Editing a nanobody against very short patch repair endonuclease

An arginine on a loop is the most distinctive residue of this site on very short patch repair endonuclease from Pseudomonadota, alongside a beta strand and the end of a helix. All effects on binding described here, like the structures themselves, were computed by a model and not measured in a lab.

Target: MPDVVDAATRSRMMSGIRGKNTKPEMLLRRGLHARGLRYRLHARDLPGSPDMVFPARRAVLFVHGCFWHGHDCHLFRMPGSRPDFWRTKIERNREVDRRAVDALREAGWRVAVVWECALKGRTRRDPDAVLDACALWAREGGDWLEIRGRDE

Starting nanobody: EVQLLESGGGLVQPGGSLRLSCAASGFTFSDYAMSWVRQAPGKGPEWVSGINDDGTILYYARSVKGRFTISRDNSKNTLYLQMNSLRAEDTAVYYCARTKDIIDLVRQRANYDYRGQGTLVTVSS

In silico complex, binder last:
């Protein structure tokens, strides 16, 4: 009889789903390292706890989840229940993000944000294109970079 | 003949909003990165924001991040700048510019091969 997924296969599928909680960050980490960039992870002393820090280039990079940070894209949907609570929560998160970025820039850091929609799903960009843009920006760029997913 | 025509400028009070548009013609718009450059009275040009060919990589000057949003619609050959929370310091002629090389956006340089005639934005009480 076909079609019953055995427990080991189900476990691997569930693990793959759960493992994707780090996949966008890992793609950027591995790809930027392969392009010769040196960085530190999750700087504990920096506002907003950037996902990657490039000290020699005075640059930080955030990988933002689109829902939690309220990105205007197809990955952001306001929950049906308790909309006022979630609206307030998301707006607070945006304000926290803004203050962290302001503090980083006051301390002389350049800031990049790569949105989740650029790295996964149907709006994702070519990973090499994202990595090339981030690497070029880290080496040569100005104050602010943002990368989002393609329009549908 | 490359043509870039800006519109949407005007007089607005501090804290107000404007949306600038730039209609592009005479070239394959979707092949080019684009920028907004502004020039305040008596000052040199200041690069404001840039966007790559498919609209997925966005660059902002420090002075406008969080207030301005660049976007494009390649089906309409149009570049946009949504300007919110306007300040007196934003008063300038705003130019749509075609960027020849993505490195100029990366380095925030007002280096372009074509520019429009501009649209005036005045922020005043």
């Amino acid at each position: 009889m076909p079609d019953v997924v055995d427990a080991a296969t189900r476990s691997r599928m569930m693990s793959g789903i759960r493992g994707k909680n780090t996949k966008p960050e890992m793609l950027l980490r591995r790809g930027l390292h392969a392009r010769g960039l040196r960085y530190r992870l999750h700087a504990r002393d920096l506002p907003g706890s950037p996902d990657m820090v490039f000290p020699a280039r005075r640059a930080v990079l955030f990988v933002h989840g689109c829902f939690w940070h309220g990105h205007d894209c197809h990955l952001f949907r306001m929950p049906g229940s308790r909309p006022d609570f979630w609206r307030t929560k998301i707006e607070r998160n945006r304000e926290v993000d803004r203050r962290a970025v302001d503090a980083l820039r006051e301390a002389g850091w350049r800031v990049a944000v790569v949105w989740e929609c650029a790295l996964k799903g149907r709006t994702r960009r070519d990973p090499d294109a994202v990595l090339d843009a981030c690497a070029l920006w880290a080496r040569e760029g100005g104050d602010w970079l943002e990368i989002r997913g393609r329009d549908e | 003949e490359v043509q870039l025509l800006e519109s949407g400028g005007g007089l607005v009070q501090p804290g107000g909003s404007l949306r600038l548009s730039c209609a592009a013609s005479g070239f394959t718009f979707s092949d080019y990165a684009m920028s907004w450059v502004r020039q305040a009275p008596g000052k040199g040009p200041e690069w404001v924001s840039g966007i790559n060919d498919d609209g997925t990589i966005l660059y902002y000057a420090r002075s406008v991040k969080g207030r301005f949003t660049i976007s494009r619609d390649n089906s309409k050959n149009t570049l946009y700048l949504q300007m919110n929370s306007l300040r007196a310091e934003d008063t300038a002629v705003y130019y749509c510019a075609r960027t020849k090389d993505i490195i100029d956006l990366v380095r925030q340089r007002a280096n372009y091969d074509y520019r429009g005639q501009g649209t005036l934005v005045t922020v005043s009480s």

Numbering is sequential along each chain, not by an antibody scheme. In the starting model, binder T56 and L58 in CDR2 formed backbone hydrogen bonds with target R148 and E146. CDR3 lay against target L136, E140 and G142, and the framework met target R105 and W144. Each candidate was compared with its parent, the best design so far.

1. I103->L in CDR3 left predicted affinity about the same. Both side chains rested on target L136, suggesting that this helix residue accepted either hydrophobic shape. The parent kept I103.

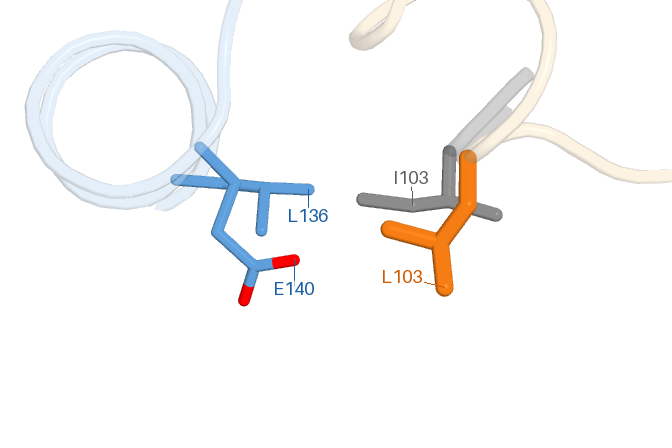
I103->L beside target L136 and E140, with the old side chain gray, the new one orange and target residues blue. Here and below, any dashes link polar atoms that lie close in one sampled model; the text goes by what most predictions agree on, which may be fewer bonds.

2. Q108->N in CDR3 gave a better predicted binder, which became the parent. Glutamine had lain against target G142, whereas asparagine only grazed G142 and D143. No strong new contact explained the gain, though the shorter amide may have fitted more easily beside this loop.

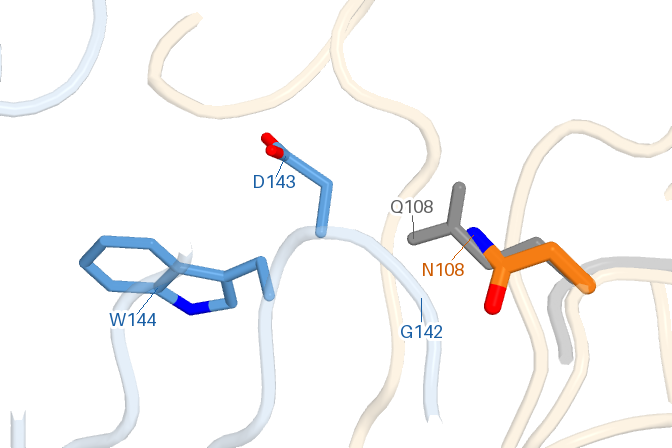
Q108->N beside target G142, D143 and W144.

3. I57->P with Y59->F in CDR2 was predicted to impair binding severely. The old residues had contacted target I147 and L145 on the strand, and the model could not place the candidate reliably. Proline restricts the backbone and phenylalanine lacks tyrosine's hydroxyl, but their effects could not be separated.

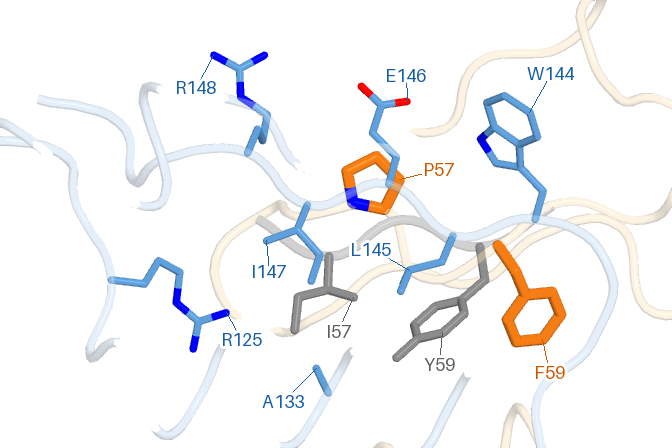
I57->P and Y59->F laid onto the parent's pose, near target R125, L145 and I147.

4. N108->F made the candidate far less likely to bind, by the model. Asparagine had brushed target G142 and D143, while phenylalanine yielded no dependable complex. A rigid ring was perhaps too bulky beside that loop.

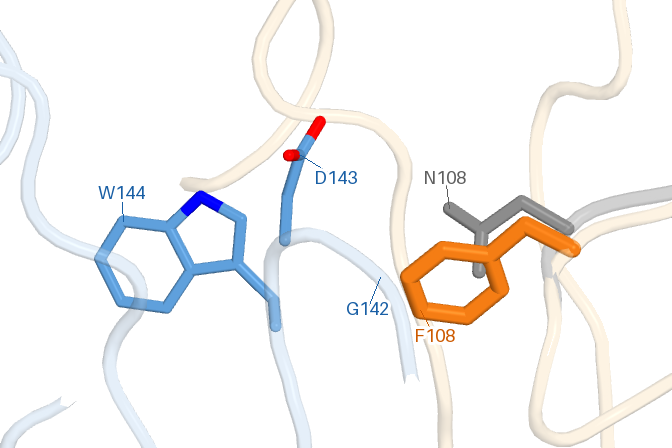
N108->F beside target G142, D143 and W144.

5. For T56->Q with I57->H, the predicted effect was strongly negative. Glutamine kept the backbone bond to target R148 but lost threonine's hydrogen bond to target R125, while histidine still touched target I147. Binder R62 and N108 gained hydrogen bonds to target D143, to no avail. The lost bond may have mattered, although either edit could have been responsible.

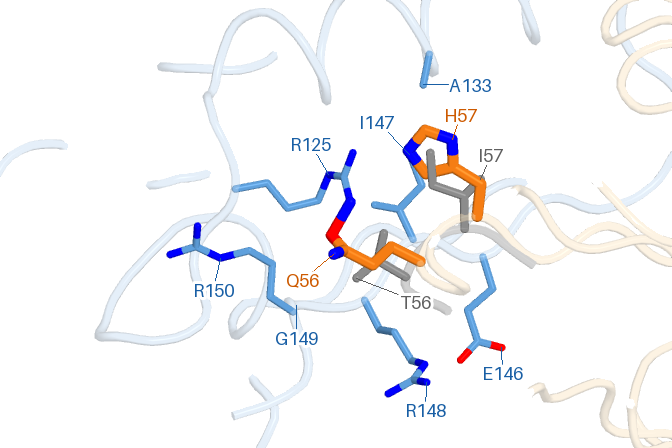
T56->Q and I57->H near target R125, I147, R148 and R150.

6. I103->E gave a poorer predicted binder. Isoleucine had leaned on target L136, and glutamate found no stable partner. Since leucine had been tolerated, the likely cost was replacing a hydrophobic contact with a charge.

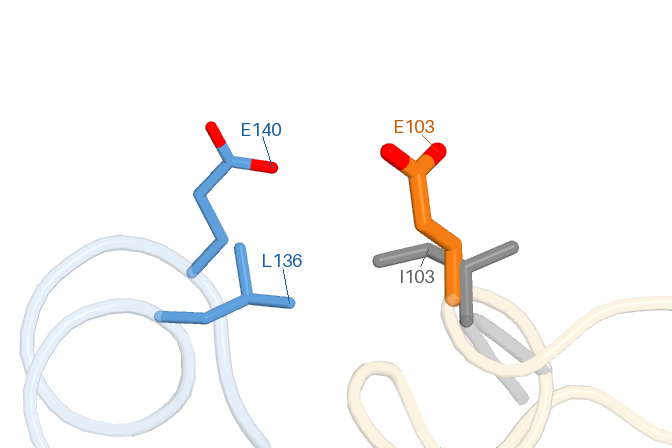
I103->E beside target L136 and E140.

7. With I57->T and L58->F, predicted affinity was much lower. In the parent, I57 touched target I147, and L58 met target E146 through packing and a backbone bond. The candidate had no reliable placement, so it was unclear whether the smaller polar residue, the larger ring or both had disturbed the strand pairing.

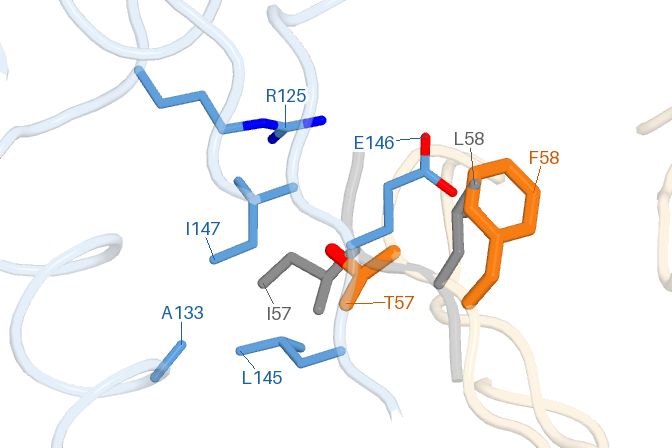
I57->T and L58->F along target L145, E146 and I147.

8. I57->E was predicted to improve binding and was carried forward. The position exchanged its contact with target I147 for packing and a salt bridge with target R125. Binder D54 lost its own bridge to that arginine, and binder R62 gained a backbone hydrogen bond to target D143. Position 57 was plausibly the better place from which to offer the arginine a negative charge.

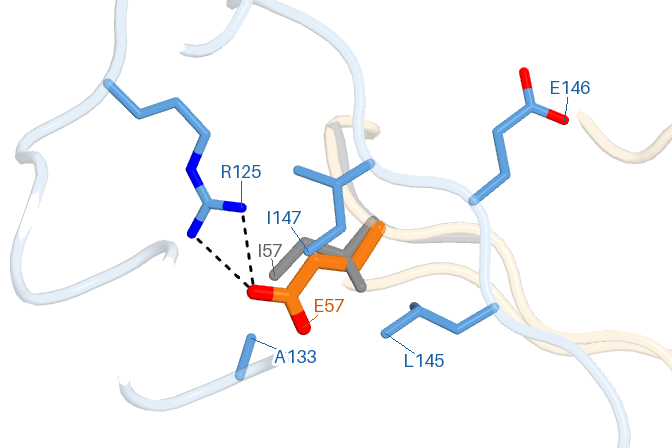
I57->E near target R125, A133 and I147.

9. D31->K in CDR1 with T99->I in CDR3 had a positive predicted effect, and both edits entered the parent. Neither position made steady contact with the target before or after. Elsewhere, binder Y60 and R62 lost backbone hydrogen bonds to target W144 and D143, respectively. The contacts did not explain the gain, and neither edit could be credited alone.

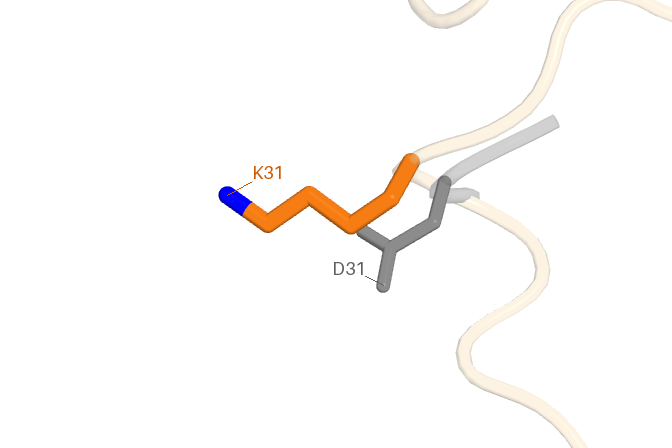
D31->K, with no target residue close enough to draw.

10. N52->F with Y59->F in CDR2 produced a much poorer predicted binder. Binder N52 had only skimmed target R125, Y59 had rested on target L145, and the new complex was too uncertain to interpret. This was another loss involving Y59->F, but added bulk at position 52 could also have caused it.

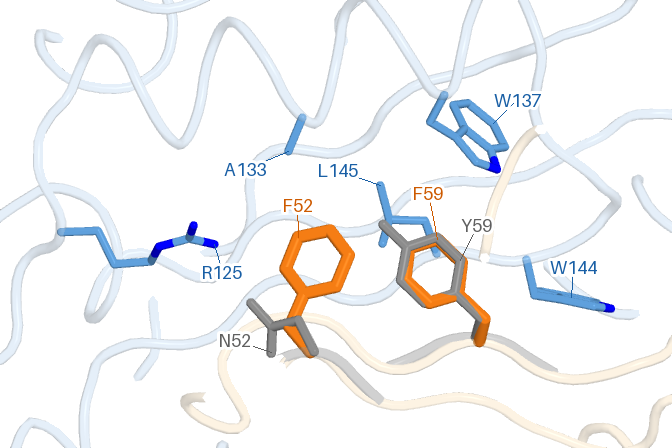
N52->F and Y59->F laid onto the parent's pose, near target R125, W137 and L145.

11. After R107->N in CDR3, the model rated the nanobody far less likely to bind. Arginine had lain along target E140 and formed a salt bridge with it, and without it no convincing pose emerged. A short, neutral amide presumably supplied neither the reach nor the charge.

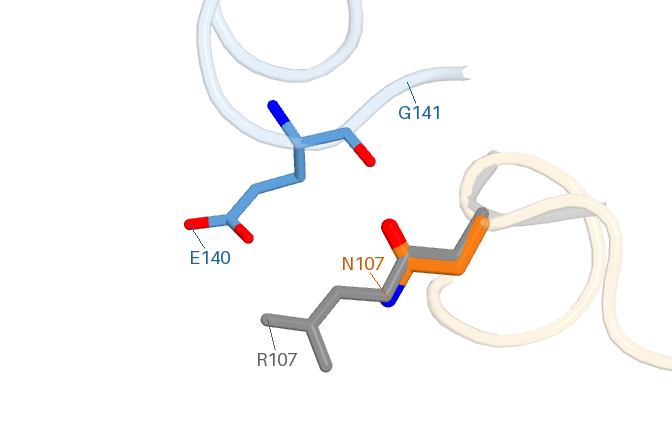
R107->N laid onto the parent's pose, beside target E140 and G141.

12. E57->I, a return to the starting residue, lowered predicted affinity. Isoleucine touched target R125 and I147 but could not form the salt bridge. This supported the idea that charge pairing was worth more here than hydrophobic contact, and the parent kept E57.

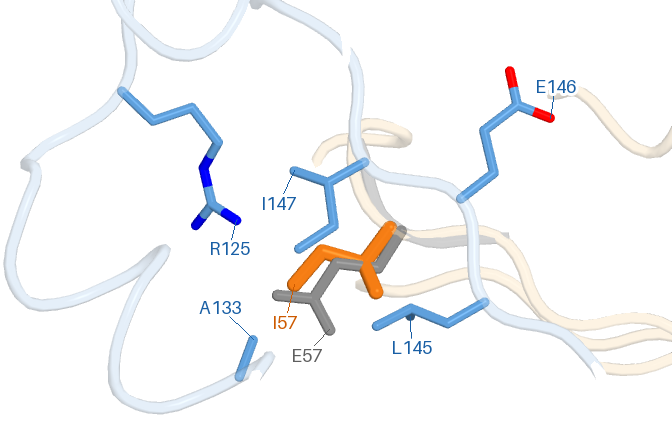
E57->I near target R125, A133 and I147.

13. Y59->W was predicted to impair binding. Tryptophan retained the contact with target L145 and also reached target W137, while binder Y60 regained its backbone bond to target W144. However, binder I103 lost contact with target L136, so accommodating the larger ring may have come at CDR3's expense.

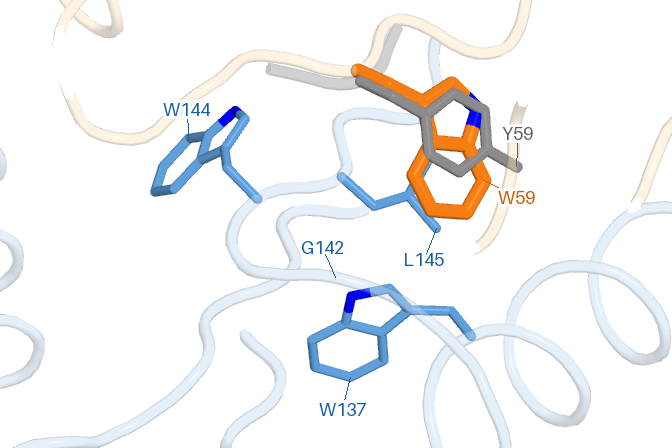
Y59->W among target W137, W144 and L145.

14. The predicted effect of D54->P in CDR2 was strongly negative. Aspartate had made only glancing contact with target R150, and proline had no steady partner. Yet the pose shifted, and binder R62 and K65 stopped packing against target R105 and W144. Proline may have reshaped the loop that positioned the nanobody.

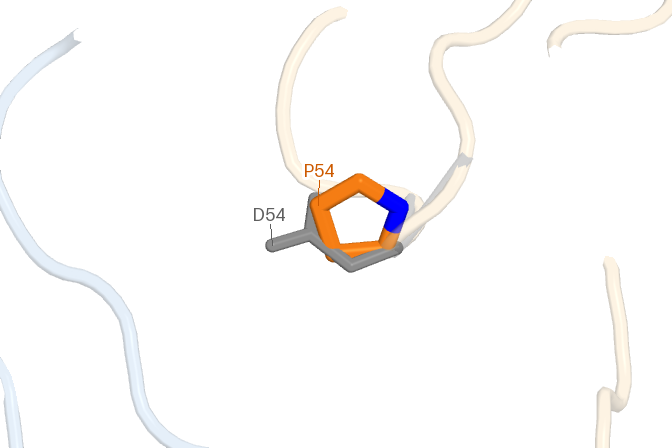
D54->P with the parent laid onto the new pose and no target residue close enough to draw.

15. T56->W with Y59->F yielded a poorer predicted binder. Tryptophan kept the backbone bond to target R148 and spread onto target A129, V130, A133 and I147, but lost the hydrogen bond to target R125. That arginine's salt bridge moved from binder E57 back to D54, while F59 still met target L145. Disturbed polar contacts were a plausible cause, though neither edit was tested alone.

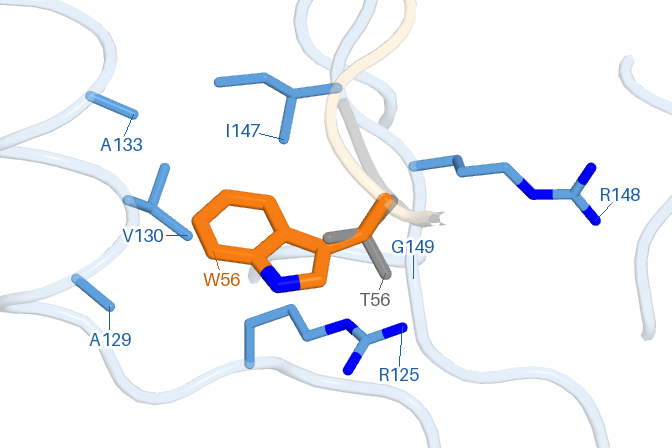
T56->W near target R125, A129, V130, A133 and I147.

16. Y59->L left predicted affinity far lower. Tyrosine had sat against target L145, whereas the leucine candidate could not be positioned with confidence. Together with the tryptophan result, this suggested that tyrosine's particular size and shape mattered beyond hydrophobicity.

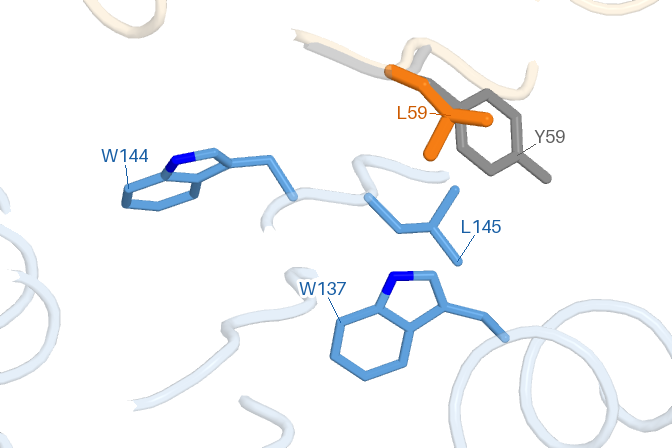
Y59->L laid onto the parent's pose, near target W137, W144 and L145.

17. N52->E with R107->A was predicted to impair binding greatly. The nanobody adopted a different pose, in which position 52 lost its faint contact with target R125 and binder A107 lay against target D132 and A133. Losing the salt bridge to target E140 was a likely contributor, given R107->N, but N52->E could have added to the damage.

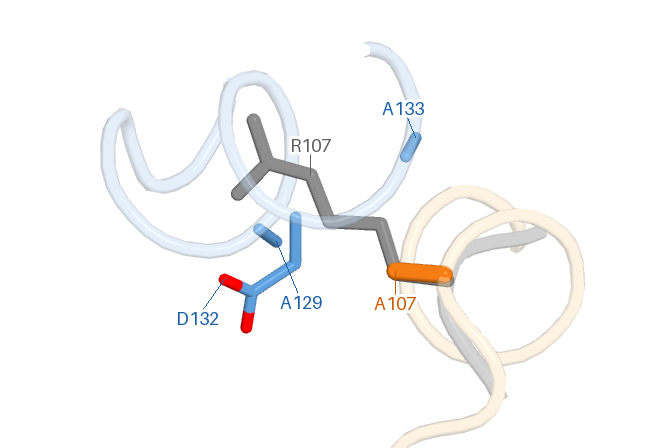
R107->A with the parent laid onto the new pose, near target A129, D132 and A133.

18. N108->G had an essentially neutral predicted effect, and the parent kept N108. The light contacts with target G142 and D143 disappeared, binder Y60 gained a backbone bond to target W144, and binder I103 left target L136. The asparagine side chain apparently contributed little.

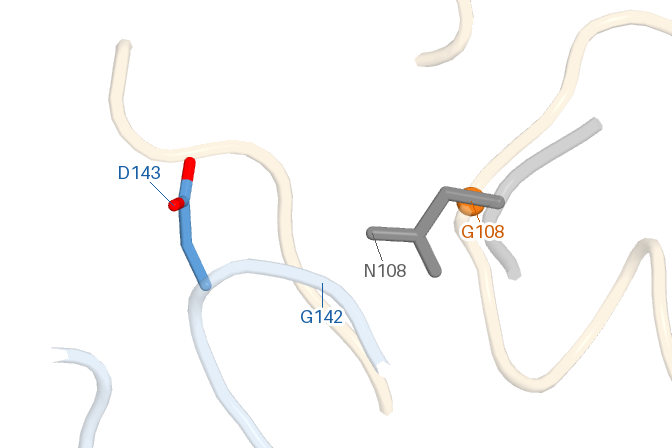
N108->G beside target G142 and D143.

The best design overall was candidate 9, carrying D31->K, I57->E, T99->I and Q108->N. It was a far better predicted binder than the starting nanobody, with a confidently modelled interface.

Final nanobody: EVQLLESGGGLVQPGGSLRLSCAASGFTFSKYAMSWVRQAPGKGPEWVSGINDDGTELYYARSVKGRFTISRDNSKNTLYLQMNSLRAEDTAVYYCARIKDIIDLVRNRANYDYRGQGTLVTVSS

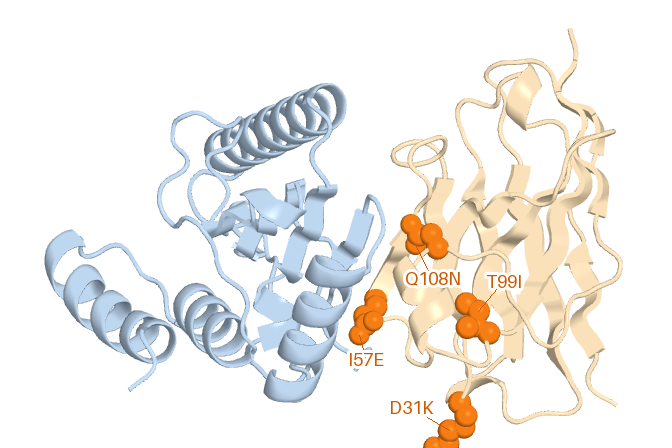
The final complex, with the target pale blue, the binder pale orange and side chains that differ from the start as orange spheres.

For this target, the predictions favor a CDR2 that pairs backbone to backbone with target E146 and R148, through binder L58 and T56. Around that pairing they favor threonine at 56 and glutamate at 57, offering a hydrogen bond and a salt bridge to target R125, and tyrosine at 59 against target L145. In CDR3 they favor isoleucine or leucine at 103 on target L136, arginine at 107 opposite target E140, and a small residue at 108. Binder R62, K65 and V106 also contributed contacts but were never varied, while K31 and I99 were favored as a pair for unexplained reasons.

The predictions argue against proline in CDR2, an acid at 103, a bulky ring at 108, a short neutral residue at 107, and leucine or tryptophan at 59. They also caution against enlarging a side chain just to add contacts, since both tryptophan candidates reached new target residues yet had lower predicted affinity.